# Substitutions in a minibinder against a DUF1697 protein

The target is a DUF1697 domain-containing protein from an unclassified Microbacterium, and the sequence used may be one domain of it. The binder has 64 residues.

Target sequence: MRQVVFLRNVNQGQRGHPSTADILSAFADAGYPDAATYRSNGTVVVDAEIDDEGVADVVAALAVRSGEERSALRLPMAELSVIVRRFGDEPARRELTVHAAGAVAADDPRLRSDAERWGCRVLGAGDGWVVSAHDRDEGVSATPALEQFTGMPATSRGLRTIVGLVNRFGD

Starting binder: MVRLREGTDYEEDVEDFIAQGVPAEDIIAAVSALELDLTADAYYPLQRLAYRQLRREEDRRLGR

Structure prediction before any mutation:
Amino acid sequence: MRQVVFLRNVNQGQRGHPSTADILSAFADAGYPDAATYRSNGTVVVDAEIDDEGVADVVAALAVRSGEERSALRLPMAELSVIVRRFGDEPARRELTVHAAGAVAADDPRLRSDAERWGCRVLGAGDGWVVSAHDRDEGVSATPALEQFTGMPATSRGLRTIVGLVNRFGD
Amino acid sequence: MVRLREGTDYEEDVEDFIAQGVPAEDIIAAVSALELDLTADAYYPLQRLAYRQLRREEDRRLGR
């Protein structure tokens, strides 16, 4: 039942970004007082089943506390564990992108074309997620490719972060 | 020993380190300390700046 919420464009500790306390208070206000942040990139573990309405309540509460409305994405911890088993043995230069457009196919030619425009190669995809690799040492994020492909907000984490998240919270 | 500080503009800090002549390997280490803490779209541009500087240092050593 454990869910993970990924706040888009949140880097706690940067000017104009919510603090850890703002985030935890927003989750508590929305009915999730046991939420826990992982690192400082807006990754939040919720030890309850949070649905789209629950996420909307968190986003609204966070907007009140931080002065800016932000998008949030979510995946079950169980799905993140599957992703780590499939891709986590080579986490360097790999990226998990979370999005709201449902299941996408890794071999979709338009997805591959969009990713290649941003310097990324698609390695796998599932319901609400894509794993990609960079082809070059000059790193770029797949976030803009997925936002272009889906027309919906997306957010990404390096796969090393996801491995650490699953190791810490995945049971 | 260089560090990227909270509450600053990280890209500006990296560019300042480059202008100050901080060795690229020290800039890479400072950026790498943020890998797990930043979103991917915030982290990878910093990595790019640091590795571009390493490449410039190598080209200079090799007379390119």

The target's site spans a loop from N9 to R15, a loop from R39 to N41, and a strand from T155 to G158 followed by helical R160 and T161. It also takes in E95 and residues between H134 and T143. All structures and binding outcomes here are predictions, with no experimental measurements behind them. Each variant is built on and compared with the baseline, the best design up to that point.

## The central loop and helix 3

Modelling L38Q/P45T suggests far poorer binding to the target. Binder L38, in the central loop between helices 2 and 3, packs against target N11, while P45 in helix 3 has no stable contact. The variant cannot be placed reliably on the target. Either a more polar loop residue or the removal of proline's backbone constraint could be responsible.

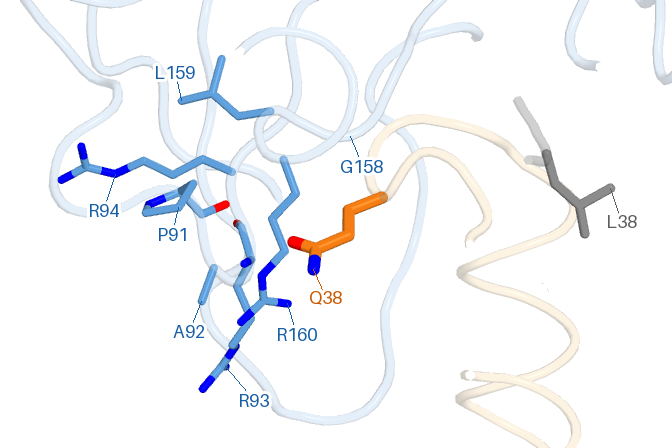
L38Q overlaid on the earlier pose near target R93, R94 and R160, with the old side chain gray, the new one orange and target residues blue. Each close-up shows one of several predicted models, with close polar atoms joined by dashes; the text goes by what most predictions agree on, which may be fewer bonds.

What E6D/Y51K produces is tighter predicted binding. In helix 3, binder Y51 has no lasting contact, whereas K51 lies against target D137 and E138 and forms a salt bridge with D137. In the N-terminal loop, D6 packs against target G13, which E6 only grazes. Lysine plausibly suits the acidic patch, although neither substitution is tested alone. Both enter the baseline.

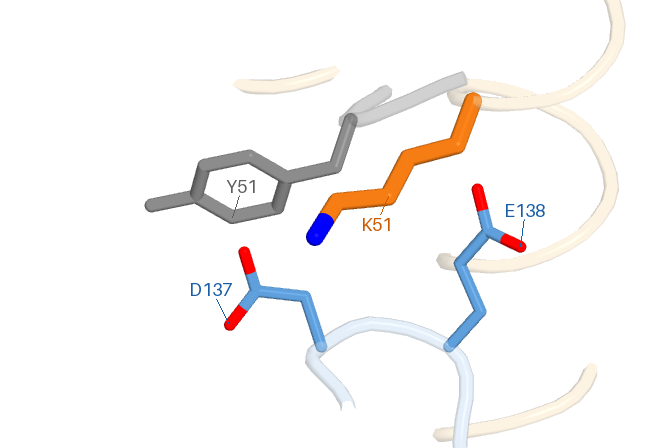
Y51K beside target D137 and E138.

## Helix 1 and the central loop

If Y10N/T39S/K51H is tested, it is expected to fall far behind the baseline. Binder Y10 in helix 1 packs against target Q14, loop residue T39 hydrogen-bonds to target N11 and rests on N41, and K51 pairs with D137. No dependable pose emerges for the variant. Removing an aromatic ring, a methyl group and a full positive charge together may weaken several parts of the interface.

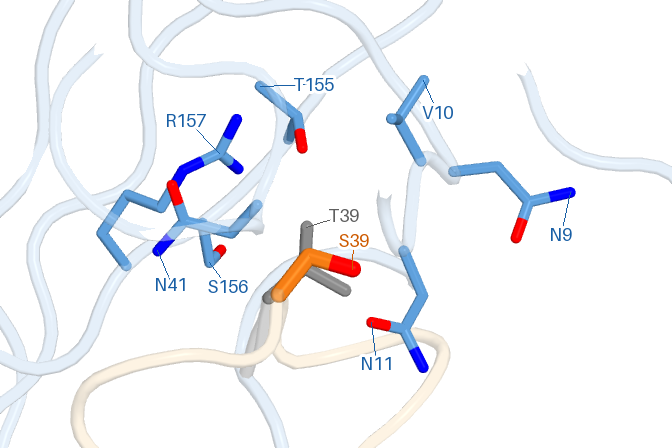
T39S among target N11, N41 and R157.

The E11M/T39D variant's predicted affinity sinks far below the baseline. Binder E11 in helix 1 has no stable target contact, while aspartate adds a charge where T39 bonds to target N11. The binding mode becomes uncertain, and the old contacts do not show which substitution is responsible.

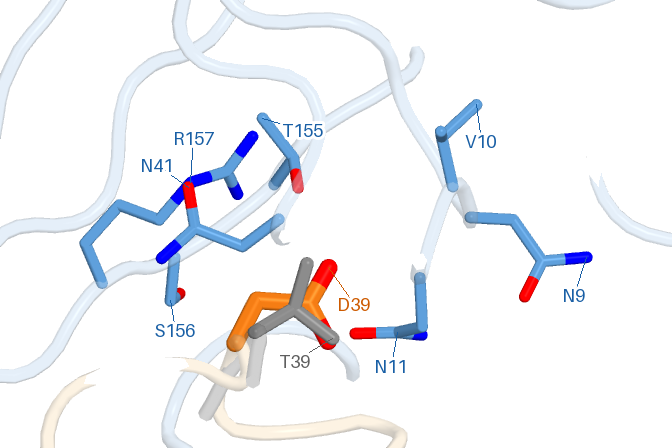
T39D overlaid on the earlier pose near target N11, N41 and R157.

Modelling F17W/T39D suggests much weaker binding. Binder F17, also in helix 1, makes no regular contact with the target, so a bulkier tryptophan might act through the binder's own packing. Again there is no reliable pose. This variant shares T39D with the previous one, but neither isolates its effect.

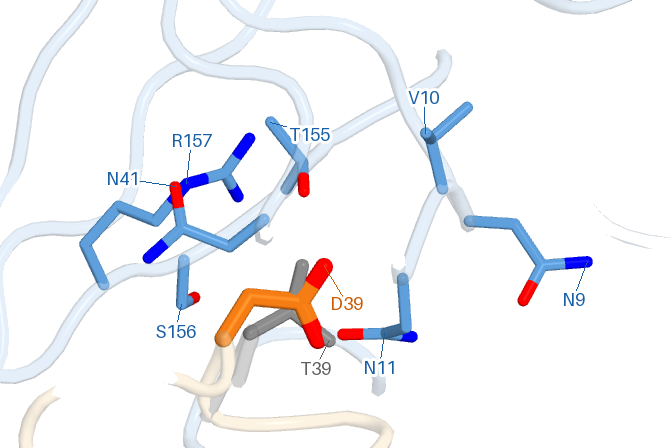
T39D superimposed on the earlier pose beside target N9, N11 and N41.

## Helix 2 and the flanking contacts

What E35M/L36F produces is far weaker predicted binding. At the end of helix 2, binder E35 forms a salt bridge with target R160. L36 packs against target R39 and R160 while its backbone bonds to N41 and T161. The variant has no convincing placement. Methionine cannot form the ion pair, and phenylalanine may fit poorly between the arginines.

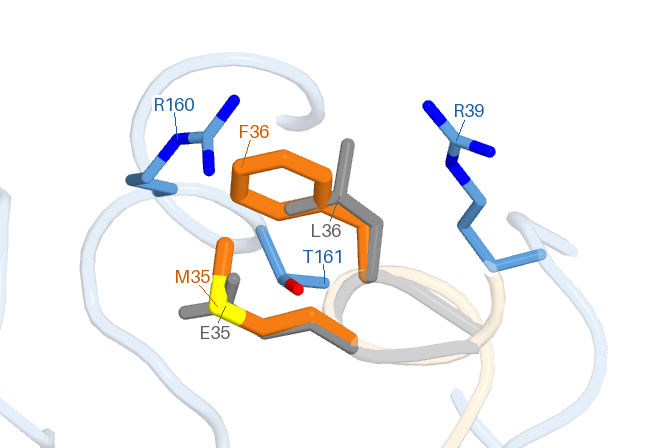
L36F and E35M overlaid on the earlier pose near target R39, R160 and T161.

If R48M/R55M is tested, it is expected to come out well behind the baseline. In helix 3, binder R48 lightly touches target E138 and V140, and R55 forms a salt bridge with E138. With methionines here, the pose is uncertain. The loss of positive charge facing an acidic loop is a plausible cause.

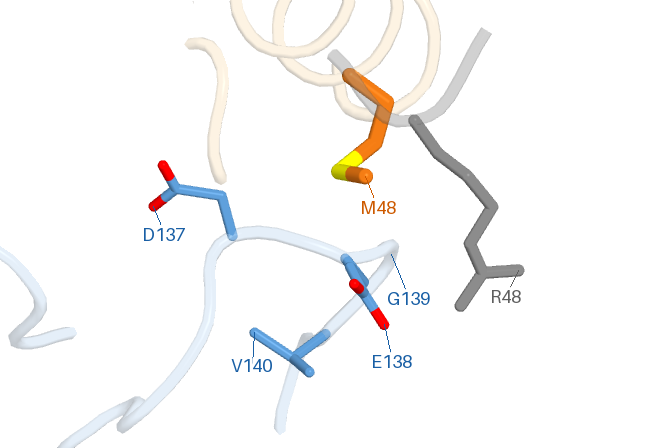
R48M near target D137, E138 and V140.

The E35Y/T39W variant's predicted affinity drops far below the baseline. Aromatic side chains replace both the binder's partner for target R160 and the small threonine beside target N11 and N41. No trustworthy complex results, which could reflect the missing charge, crowding by tryptophan, or both.

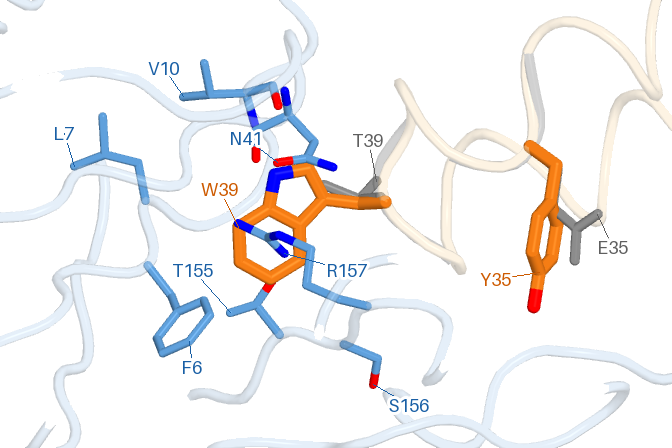
T39W and E35Y overlaid on the earlier pose, with target V10, N41 and R157.

Modelling D6G/L36F/D37F suggests much poorer binding. Binder D6 rests on target G13, and L36 on R39 and R160. D37 in helix 2 forms a salt bridge with target R39 and bonds through its backbone to S40 and N41. The variant finds no clear pose. Adjacent phenylalanines may obstruct this close backbone approach, and glycine may loosen the N-terminal loop.

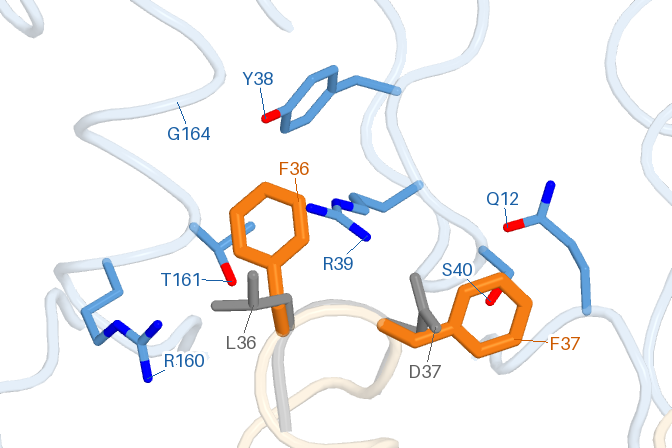
D37F and L36F overlaid on the earlier pose near target R39, S40 and R160.

What E35R/A42P produces is a large predicted loss of binding. Arginine puts a positive charge where binder E35 pairs with target R160. Proline removes a backbone hydrogen-bond donor early in helix 3, where A42 only brushes target N11. Repulsion or local distortion could explain why the complex is poorly defined.

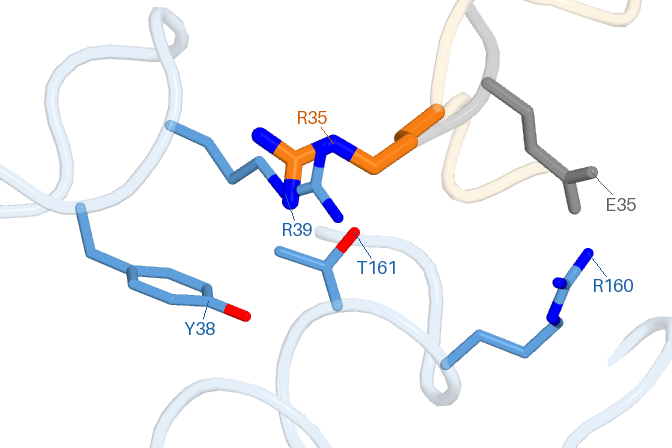
E35R overlaid on the earlier pose near target R39 and R160.

If T8G/L36E/K51Y is tested, it is expected to trail the baseline by a wide margin. Binder loop residue T8 pairs backbone to backbone with target R15, L36 packs against the target's arginines, and K51 bridges to D137. The variant lacks a reliable pose. Glutamate might complement those arginines, but the combination gives up leucine's nonpolar surface, lysine's charge and some loop rigidity.

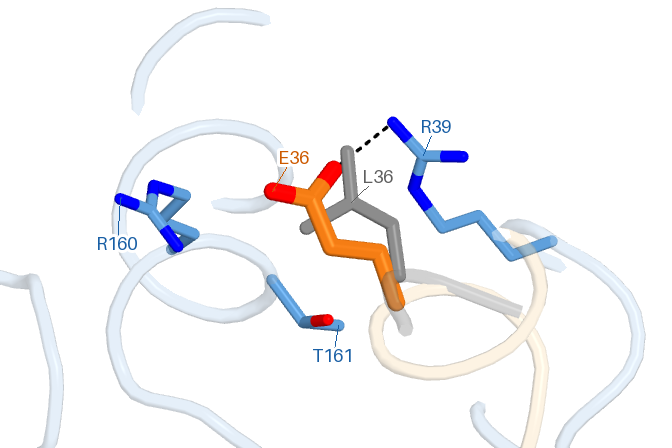
L36E beside target R39, R160 and T161.

## Polar contacts across the helices

The D37N/A40I/R55E variant's predicted affinity falls far below the baseline. Binder A40, at the start of helix 3, sits against the target strand at S156 and R157 and shares a backbone hydrogen bond with S156. No secure placement is found. Branched isoleucine may be too large here, while the other substitutions remove the charge facing target R39 and reverse the one facing E138.

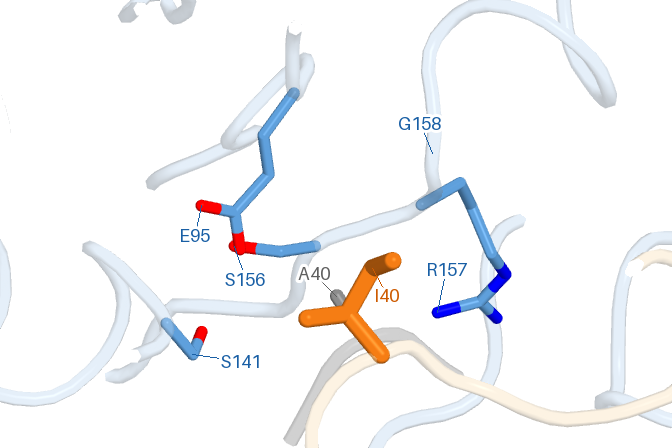
A40I beside target E95, S156 and R157.

Modelling Y10R/D37N suggests poorer binding. Binder N37 keeps the backbone bonds to target S40 and N41 but loses the salt bridge with R39. R10 only skims target N11 through Q14, without the packing and backbone bond that Y10 makes to Q14. Either loss could account for the decline.

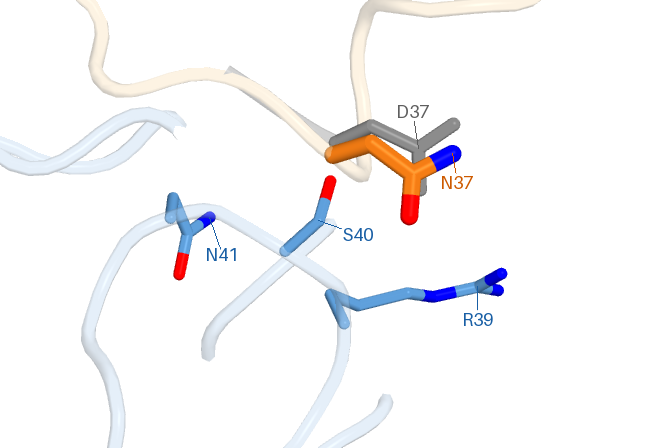
D37N beside target R39, S40 and N41.

What D41N/R55Y produces is much weaker predicted binding. Binder D41, early in helix 3, lies loosely against target S141, T143, T155 and S156, while R55 pairs with E138. The variant's pose is unresolved. Tyrosine cannot keep that salt bridge, and asparagine may be a poorer hydrogen-bond acceptor for the nearby hydroxyls.

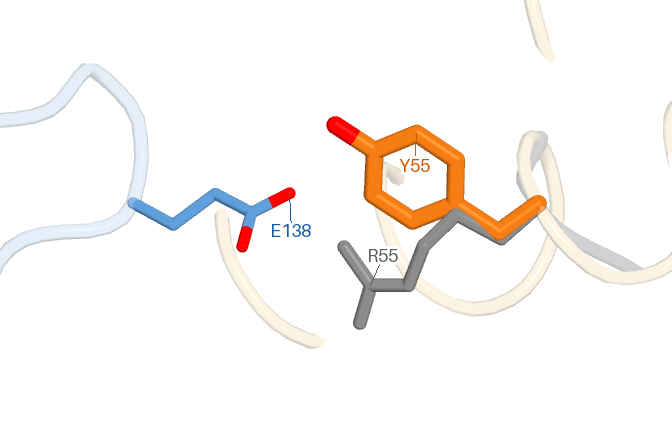
R55Y overlaid on the earlier pose near target E138.

## Position 39 and the N-terminal half of the binder

If D9L/L36V/T39L is tested, it is expected to land far behind the baseline. Binder loop residue D9 has only glancing contact with target Q14 and R15. Valine shortens the side chain packed against target R39 and R160, and leucine at 39 has no polar group to offer N11. These changes may explain the absence of a credible pose.

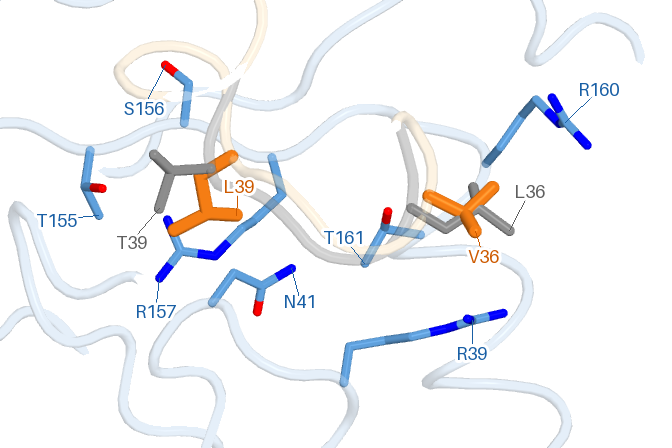
T39L and L36V overlaid on the earlier pose near target R39, N41 and R160.

The E12R/T39L/D41A variant's predicted affinity lies far below the baseline. Binder E12 in helix 1 forms a salt bridge with target R15, which arginine would be expected to repel. The other substitutions strip polar groups from beside target N11 and the S141 region. The variant has no well-defined pose, and the causes cannot be separated.

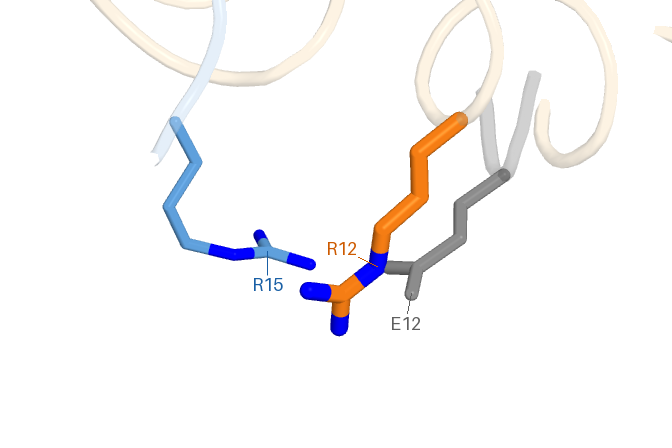
E12R overlaid on the earlier pose near target R15.

Modelling Y10H/E35Q/T39Q suggests weaker binding. Binder Q39 reaches the backbone of target L7, N9, V10 and N41 and also hydrogen-bonds to T155. However, H10 only grazes target Q14, Q35 loses the salt bridge with R160, and binder A40 no longer packs against R157. The added hydrogen bonds apparently do not offset these losses.

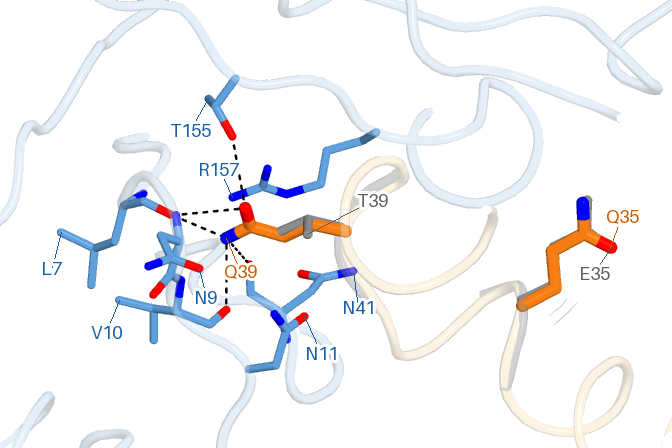
T39Q and E35Q, with target L7, N9, V10, N41 and T155.

What D13A/S32E/T39D produces is far tighter predicted binding. Binder D39 keeps the hydrogen bonds to target N11 and packs against R157 instead of N41, placing an acid near a positive charge. Binder D41 gains hydrogen bonds to target S141, T143 and the S156 backbone. Meanwhile, binder Y10 and L36 lose their backbone bonds to Q14 and T161 respectively, and Y44 stops packing against S141.

Positions 13 in helix 1 and 32 in helix 2 have no stable target contact before or after, though alanine may stabilize its helix. Since T39D also occurs in two variants predicted to be far worse, its effect appears to depend on the accompanying substitutions, and it cannot take the credit alone. All three are carried forward.

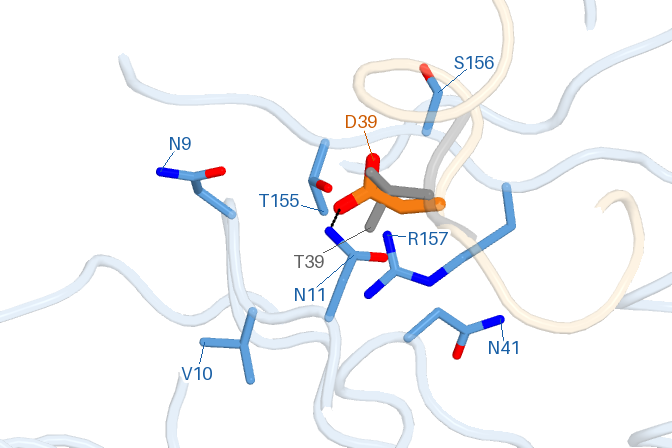
T39D among target N11, N41 and R157.

## What the target favors

The best design overall is E6D/D13A/S32E/T39D/Y51K. It has a confidently modelled interface and is predicted to bind far better than the starting binder.

Final binder: MVRLRDGTDYEEAVEDFIAQGVPAEDIIAAVEALELDLDADAYYPLQRLAKRQLRREEDRRLGR

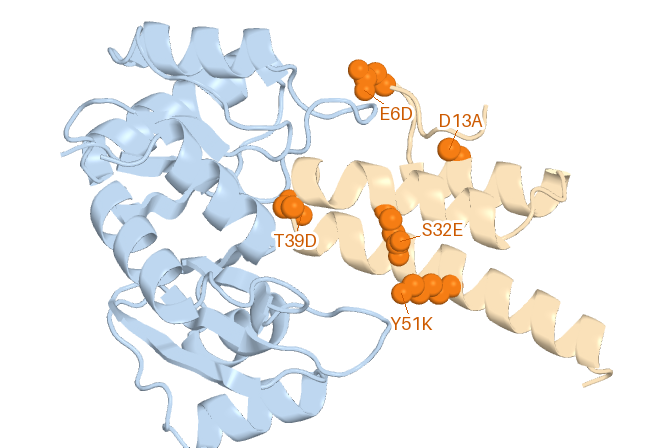
The final complex, with the target pale blue, the binder pale orange and side chains that differ from the start as orange spheres.

The predictions favor a binder whose positions 35 to 41 fit closely against the target, with acidic E35 and D37 facing target R160 and R39, and leucines at 36 and 38 for packing. Position 39 appears to suit a compact polar side chain that bonds to target N11: threonine or, in the right context, aspartate. A small A40 allows backbone pairing with target S156, and D41 accepts hydrogen bonds from S141 and T143.

On one flank, the predictions favor aromatic binder Y10 against target Q14 and acidic E12 against R15, with the backbone of G7 and T8 paired to the same loop. On the other, binder Y44 lies against target E95, H134 and V140, while basic R48, K51 and R55 meet D137 and E138.

They disfavor neutralizing or reversing the paired charges, replacing Y10 or L36, and putting large nonpolar side chains at 37, 39 or 40. Because every variant combines substitutions, these preferences for individual positions remain inferences.